# A Nanobody on an Acidic Helix and Loop: A Case Study in Molecular Recognition

A proline held between two aspartates marked the most distinctive corner of this site. It lay in a loop of the target, a DUF6894 domain-containing protein from Aureimonas. Beside the loop ran a helix carrying more acidic side chains, interrupted by small and greasy ones. The binder was a nanobody, a single antibody domain that reaches its target mainly through three loops, CDR1, CDR2 and CDR3.

Target sequence: MMRFFFDIRDKETLIRDPDGSEFPNLRTACQDATLAARELMAEALLRGKPLGGRAFEIRDANGTLLCTLPFNEAIPIG

Starting nanobody: QVQLQESGGGLVQPGGSLRLSCAASGTDFGLAIFGWYRQAPGKERELVASIFVLRRERYAESVEGRFTISRDNVKNTLYLQMNSLKPEDTAMYYCRDKYSGSWGQGTQVTVSS

Folding the sequences together gives this model.
Amino acid sequence: MMRFFFDIRDKETLIRDPDGSEFPNLRTACQDATLAARELMAEALLRGKPLGGRAFEIRDANGTLLCTLPFNEAIPIG
Amino acid sequence: QVQLQESGGGLVQPGGSLRLSCAASGTDFGLAIFGWYRQAPGKERELVASIFVLRRERYAESVEGRFTISRDNVKNTLYLQMNSLKPEDTAMYYCRDKYSGSWGQGTQVTVSS
């Protein structure tokens, strides 16, 4: 189990994940990030809020960027 | 300016139950990701449970099966139902808007005979 931090990038602002979450590997962490991004986008859509250009920036405990997942890329479009 | 206010703490016997509430204002509650944290004397705050926008609840191993996090988007209120309480659950409990970083003032839970 490794700890991954799901920081949120919004333009130039980076909002750090204060806790992190444990996953067996990066692939599993990125899969969870995809589901989390879908949840955030779905609720924003239902509430009529701007979807924006946010992304998860997944980091390890040392602060090393391992993966970037733009929220709009989590949405399955045809 | 996110404001969070916890309530519902108290003294309870082992095996008992409590329901904590966290009233939130100054945030778009339905889009926020919340967590309940606790801090026992002499220890660091620890994440107890978190809840994503729609449904994804996560629990610390020490409370899984006993605690339930939930949210009411009409009342803008976060809940923590605590069942089968143990003396080890004694702590100050805080809610947090995870990505805004805002904390409540806390509510004390004491589990004792």

Residues are numbered sequentially along each chain as shown. All structures were computed models, and whether a substitution strengthened, weakened or preserved binding was likewise judged by computation, not by experiment.

In the starting model, the proline was target P18, flanked by D17 and D19. Binder K98 and Y99, in CDR3, met this loop, and Y99 also reached the strand residues I8 and I15. CDR2 lay along the target helix, with R56 and R58 paired to acidic residues. CDR1 sat near the helix end, where D28 faced the basic residues R47 and K49.

## 1. L54R

The first candidate carried one substitution in CDR2, L54R. It ranked better than the starting design and became the incumbent. L54 had rested against target E39; R54 instead formed a salt bridge with E43, while neighboring V53 gained contact with E39. A likely reason is charge: arginine can pair with a glutamate, and leucine cannot.

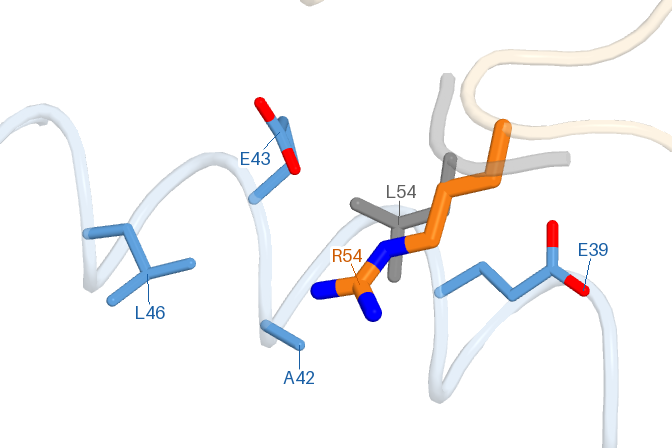
Close-up of L54R, with the old side chain in gray, the new one in orange and target residues, including E39 and E43, in blue. Here and below, any dashes link polar atoms that lie close in one sampled model; a bond that most other predictions lack is treated as absent in the text.

## 2. D28Y, G30N and F52V

This candidate combined D28Y and G30N in CDR1 with F52V in CDR2. Its rank was far worse, so the incumbent stayed. D28 had bridged to target R47 and K49, G30 had only grazed E43 and R47, and F52 had lain against A36, E39 and L40. The model gave no trustworthy placement for the replacements. Losing the negative charge at 28 may have hurt, but the three effects cannot be separated.

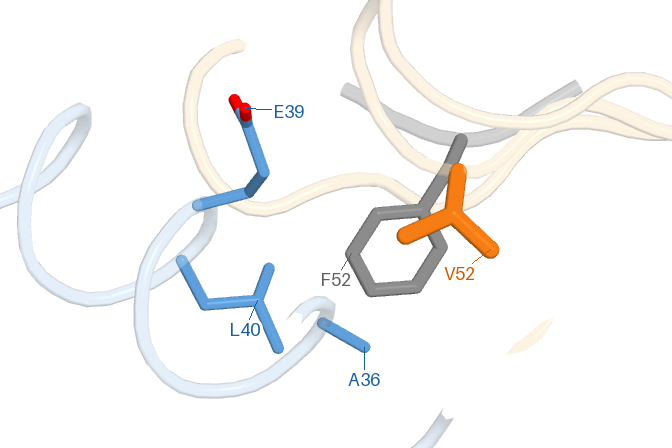
Close-up of F52V, with target residues A36, E39 and L40.

## 3. R58K, R96K and Y99Q

Here R58K in CDR2 was joined by R96K and Y99Q in CDR3. Predicted binding was weaker, and none of the three was kept. R58 had paired with target D32, R96 had touched P18, and the Y99 side chain had hydrogen-bonded to the backbone of F6 while resting on I8, I15 and D17. No new contacts could be read with confidence. The loss of an aromatic ring at 99 is one plausible cause among three.

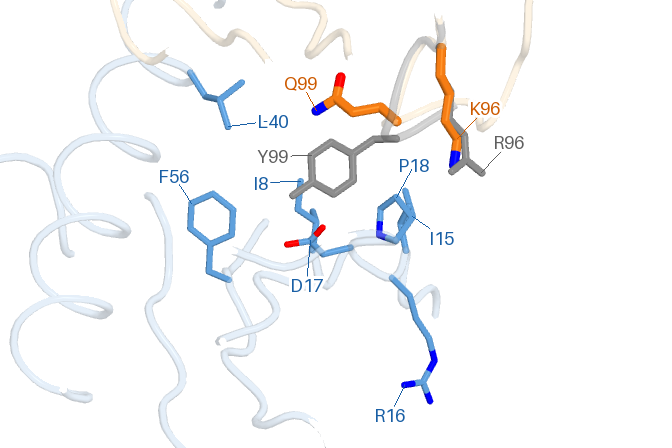
Close-up of R96K and Y99Q laid onto the earlier design's pose, with target residues including I8, I15, D17 and P18.

## 4. G30A

A single CDR1 substitution, G30A, was tested next. The candidate ranked higher and replaced the incumbent. G30 had made only marginal contact with target E43 and R47, whereas A30 rested against both. Elsewhere, R58 gained contact with F23 and K98 with D19. The added methyl group probably supplied a little more surface where there was room for it.

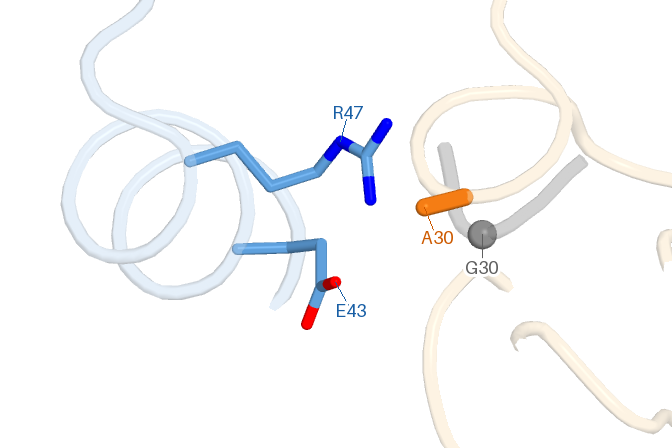
Close-up of G30A, with target residues E43 and R47.

## 5. A32S and F52Y

A32S in CDR1 was paired with F52Y in CDR2. The pair ranked worse than the incumbent and was dropped. Residue 32 had no lasting contact with the target before or after. Y52 kept A36 but lost E39 and L40, and contacts from R58 to F23, K98 to D19 and Y99 to the F6 backbone also disappeared. V53 gained E43. These losses fit the lower rank, though they do not show which substitution was responsible.

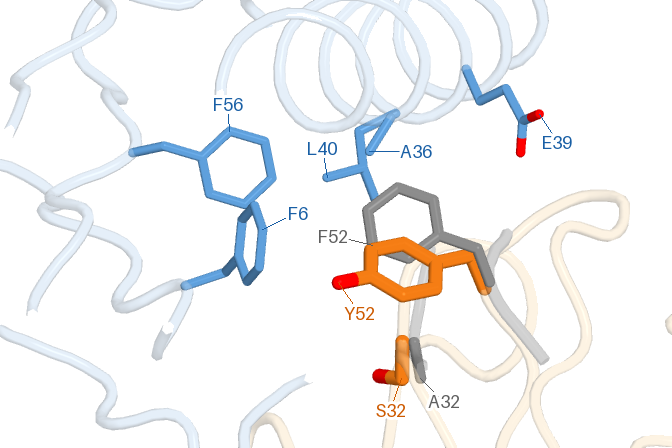
Close-up of A32S and F52Y, with target residues including A36, E39 and L40.

## 6. D28A and Y99R

This candidate changed D28A in CDR1 and Y99R in CDR3. It ranked far worse, leaving the incumbent in place. D28 had bridged to target R47 and K49; Y99 had held the F6 backbone and covered I8, I15 and D17. Neither replacement could be placed reliably. Alanine has no charge to offer the basic pair, and arginine is a poor substitute for an aromatic ring against isoleucines, so either change could have contributed.

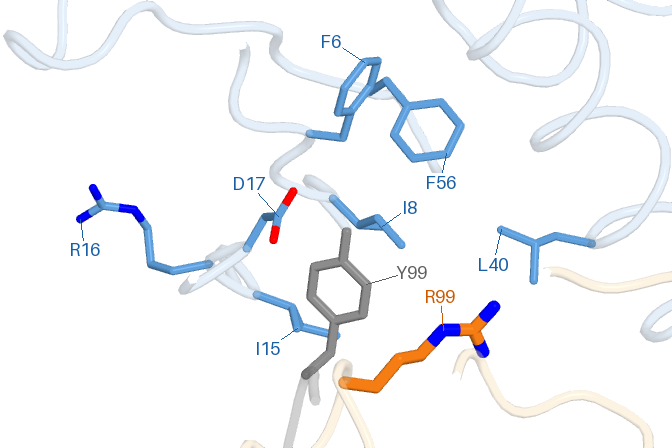
Close-up of Y99R, with target residues including F6, I8, I15 and D17.

## 7. F34L

F34L altered a CDR1 residue that did not touch the target. Predicted binding was weaker, and F34 was retained. L34 made no target contact either, but R58 lost F23 and K98 lost D19, while V53 gained E43. The effect was therefore presumably indirect, with the smaller side chain changing how nearby parts of the binder were supported.

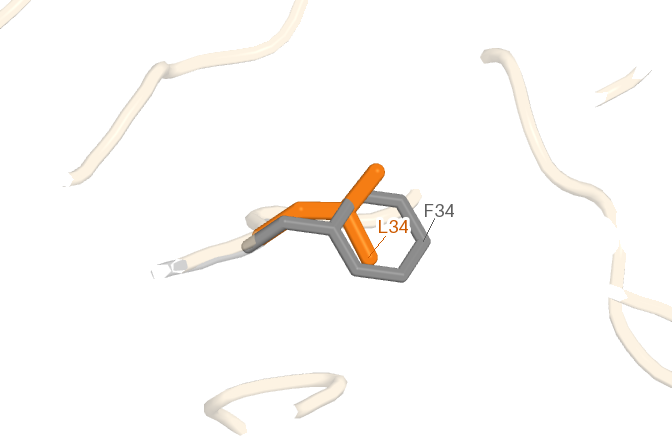
Close-up of F34L, with no target residue close enough to be drawn.

## 8. K98Q

The next substitution, K98Q, fell in CDR3. The candidate ranked far worse and was set aside. K98 had rested on target P18 and D19 and formed a salt bridge with D19; Q98 had no dependable modelled position. Glutamine is polar but uncharged, so the likeliest loss was the attraction between lysine and the acidic loop.

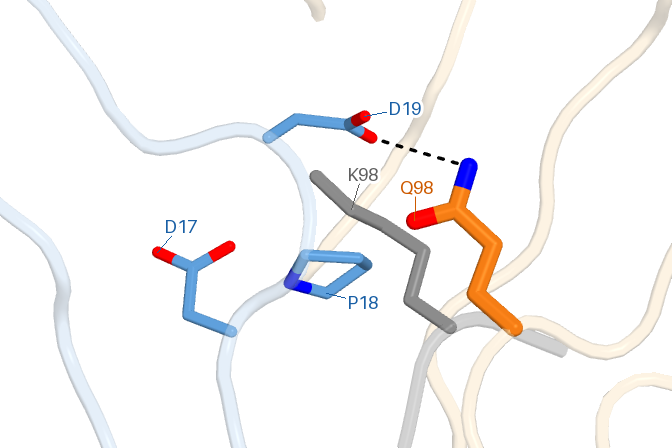
Close-up of K98Q, with target residues D17, P18 and D19.

## 9. R56F

In CDR2, R56F exchanged a charged side chain for an aromatic one. It ranked lower than the incumbent, which kept R56. The arginine had bridged to target D32 and lain against L35, A36 and E39. F56 still touched L35 and E39, and I33 and V53 gained contacts with L40 and E43. Those gains apparently did not make up for the lost charge pairing.

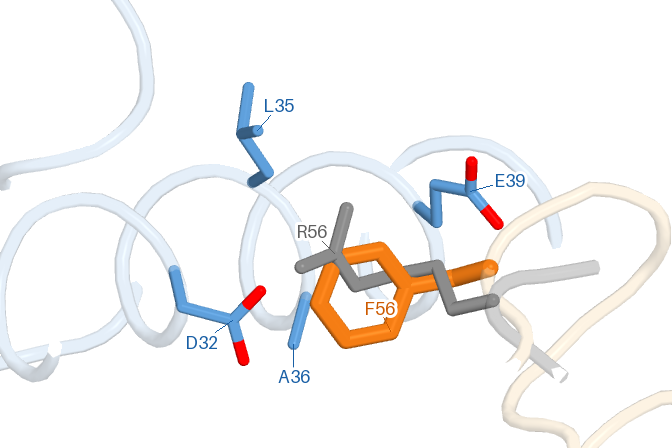
Close-up of R56F, with target residues D32, L35, A36 and E39.

## 10. F52M and R54H

Two CDR2 substitutions, F52M and R54H, were made together. The candidate ranked worse, and both original residues stayed. M52 kept only A36 of the three contacts F52 had made, and H54 touched E39 in place of R54's salt bridge with E43. K98 gained a bridge to D17 but lost its contact with D19. The weaker pairing at 54 may explain part of the result; the share due to F52M is unknown.

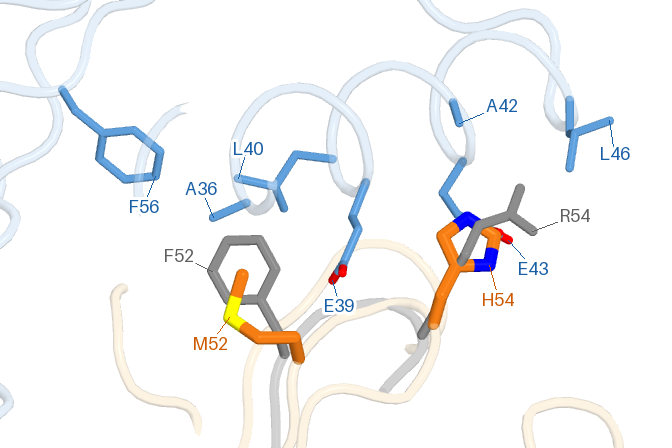
Close-up of F52M and R54H, with target residues including A36, E39, L40 and E43.

## 11. F52L, V53I and Y99K

F52L and V53I in CDR2 were combined with Y99K in CDR3. Predicted binding was far weaker, and the incumbent held. F52 had covered target A36, E39 and L40, V53 had touched E39 and L40, and Y99 had made its F6 backbone bond and its contacts with I8, I15 and D17. None of the new side chains was confidently placed. Lysine's lack of an aromatic ring is a reasonable suspect, but not an isolated one.

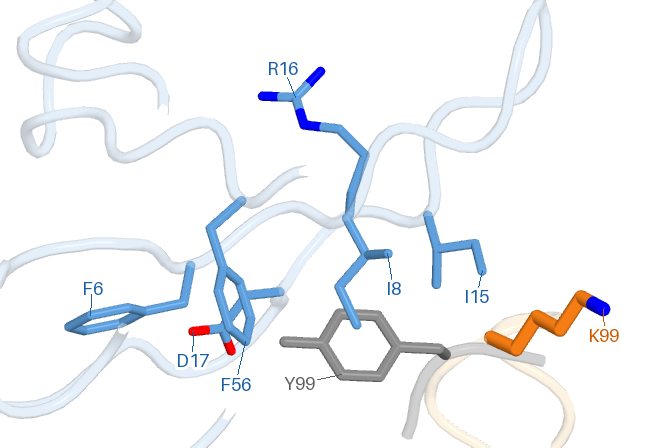
Close-up of Y99K, with target residues including F6, I8, I15 and D17.

## 12. L31K and V53A

This candidate joined L31K in CDR1 with V53A in CDR2. It ranked far worse and was not carried forward. L31 had rested on target E43, A44 and K49, and V53 on E39 and L40. The model did not resolve either replacement with confidence. A lysine near K49 could invite repulsion, and alanine offers less surface than valine; the candidate cannot tell these apart.

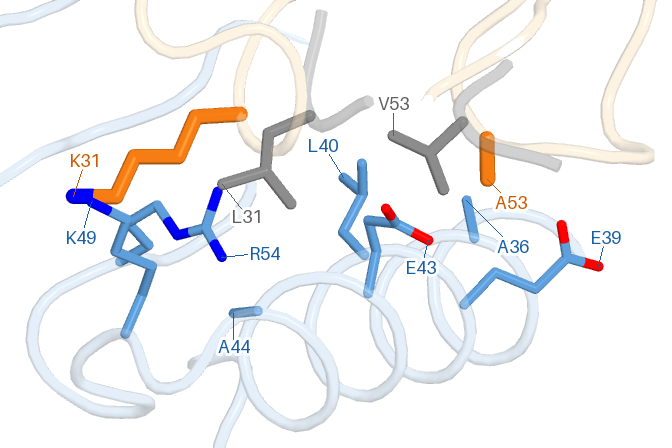
Close-up of L31K and V53A, with target residues including E39, L40, E43, A44 and K49.

## 13. R55G, E57T and G101T

R55G and E57T in CDR2 were tested with G101T in CDR3. The candidate ranked far better, and all three substitutions entered the incumbent. R55 had only brushed target E39, and none of the new residues made lasting contact. Around them, R54 gained contact with E39 and E43, and V53 with E43, while D28 lost its bridge to R47, A30 lost E43 and F52 lost L40. The contacts do not fully account for so large a gain.

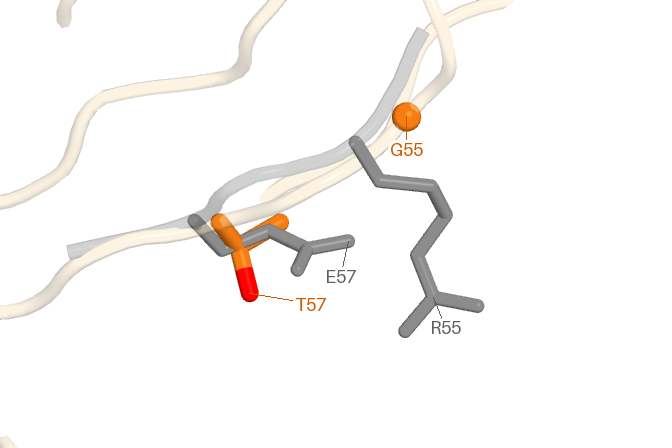
Close-up of R55G and E57T, with no target residue close enough to be drawn.

## 14. A30L, V53T and R56Y

A30L in CDR1 came together with V53T and R56Y in CDR2. This combination ranked far worse, so the incumbent was unchanged. A30 had touched target R47, V53 had touched L40 and E43, and R56 had bridged to D32 and E39 while resting on L35. No replacement had a reliable modelled position. Tyrosine's lack of positive charge probably mattered, although the other two changes may have added to the loss.

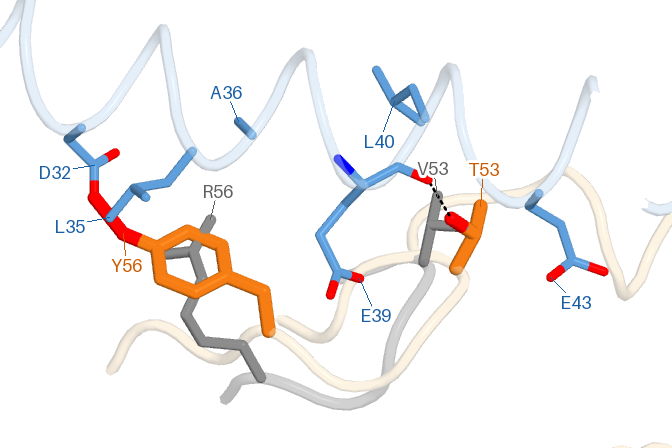
Close-up of V53T and R56Y, with target residues including D32, L35, E39 and L40.

## 15. R56N

R56N tested the same CDR2 position alone. Its rank was far worse, and R56 remained. The arginine's bridges to target D32 and E39 and its contact with L35 had no confident counterpart in the asparagine model. Asparagine is shorter and neutral, so it probably could not supply either the reach or the charge.

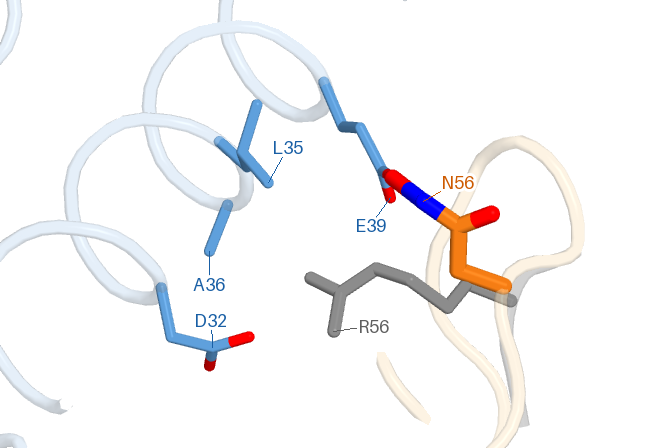
Close-up of R56N, with target residues D32, L35, A36 and E39.

## 16. R54L, R58K and T101G

R54L and R58K in CDR2 were combined with T101G, which restored the starting residue in CDR3. The candidate ranked far worse and was rejected. L54 kept E39 but lost E43 and its salt bridge; K58 kept its bridge to D32 but lost F23. Residue 101 touched nothing on the target either way. Loss of charge at 54 is a plausible contributor, not a proven sole cause.

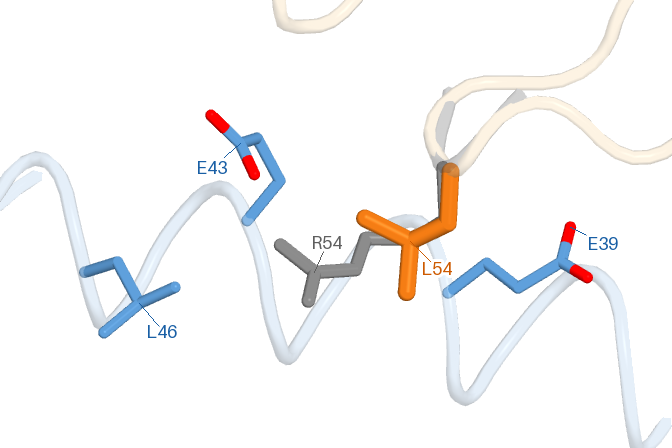
Close-up of R54L, with target residues E39, E43 and L46.

## 17. F34L and F52Y

F34L in CDR1 and F52Y in CDR2, each seen earlier in other settings, were now made together. The candidate ranked higher, and both became part of the incumbent. F52 had touched only target A36; Y52 kept A36 and added contact and a hydrogen bond with D32. R58 gained a bond to the E22 backbone and R96 a salt bridge with D19, while framework residues Y37 and L47 lost D19. Tyrosine's polar hydroxyl suits an aspartate, but the gain belongs to the pair.

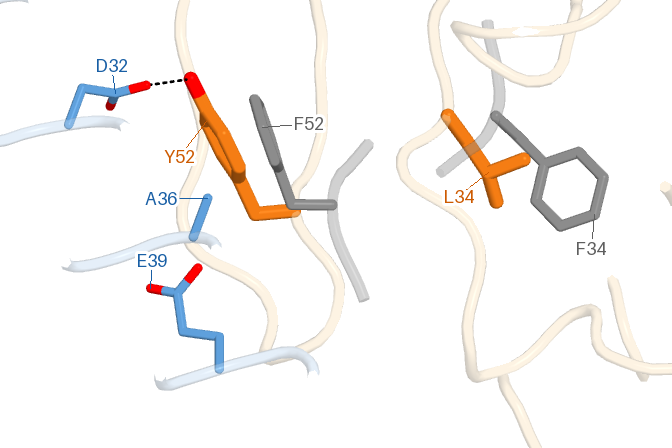
Close-up of F34L and F52Y, with target residues D32, A36 and E39.

## 18. L31F and R58T

L31F in CDR1 was paired with R58T in CDR2. Predicted binding was far weaker, and the incumbent stayed. L31 had rested on target E43 and A44, while the R58 side chain had bonded to the E22 backbone and covered F23. Neither new residue was placed with confidence. Threonine is much shorter than arginine and may not have reached as far; the contribution of L31F remains open.

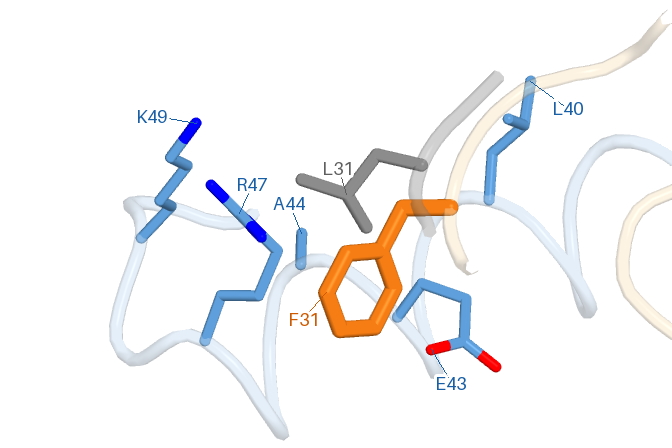
Close-up of L31F, with target residues including E43, A44, R47 and K49.

## 19. R54F

R54F placed an aromatic ring at a CDR2 position already examined with other residues. It ranked far worse, and R54 was kept. F54 still touched target E39 and picked up A42, but contact with E43 and the salt bridge to it were gone. Contact alone was apparently not enough where a positive charge had faced a glutamate.

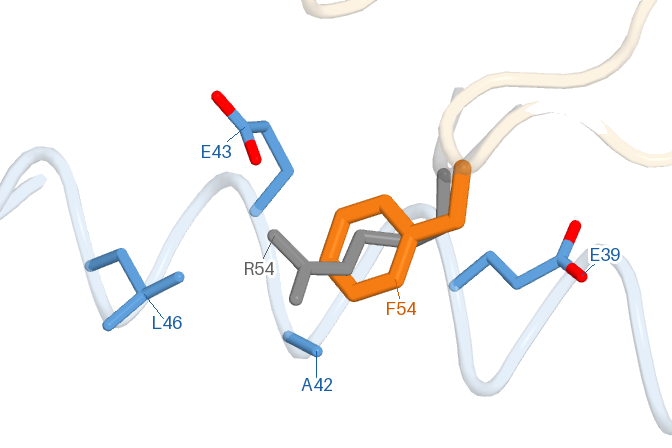
Close-up of R54F, with target residues E39, A42, E43 and L46.

## The final design

The best design was the candidate from section 17, which ranked far better than the start. It carried G30A, F34L, F52Y, L54R, R55G, E57T and G101T.

Final nanobody: QVQLQESGGGLVQPGGSLRLSCAASGTDFALAILGWYRQAPGKERELVASIYVRGRTRYAESVEGRFTISRDNVKNTLYLQMNSLKPEDTAMYYCRDKYSTSWGQGTQVTVSS

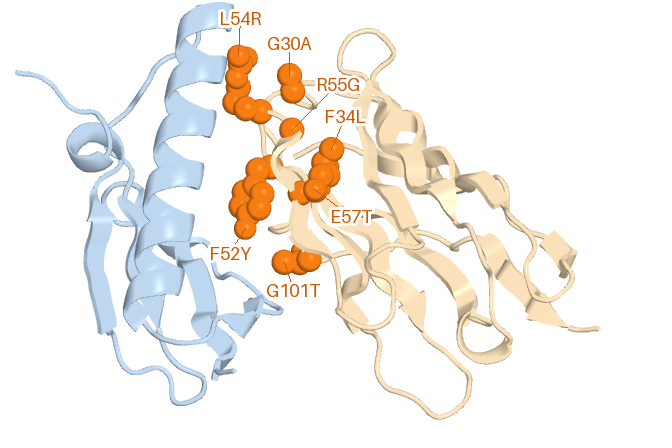
The whole final complex, with the target in pale blue, the binder in pale orange and the side chains that differ from the start as orange spheres.

## What this target wants from a binder

The predictions favor positive charge over the acidic helix and loop. The clearest cases are R54 facing E43, R56 facing D32 and E39, and K98 facing the D17–D19 loop: neutral replacements made alone at each ranked worse or far worse. R58 and R96 appear useful too, but their replacements were tested only in company.

At 99, the predictions favor tyrosine, which covered I8 and I15 and bonded to the F6 backbone. Glutamine, arginine and lysine all accompanied losses, though never alone. At 52, an aromatic residue looks best, with tyrosine able to reach D32; its benefit came alongside F34L and depended on the surrounding design, since each had appeared in a losing candidate before.

Near the helix end, a small alanine at 30 is favored over glycine. Keeping D28 near K49, L31 beside E43 and A44, and V53 against E39, L40 and E43 is the cautious choice, as every change there came in a losing combination. Finally, G55, T57 and T101 deserve to be kept as a set: they scarcely met the target, yet together they accompanied a large predicted gain. The main thing to avoid is trading a well-paired charge for a neutral side chain, even one that still makes contact.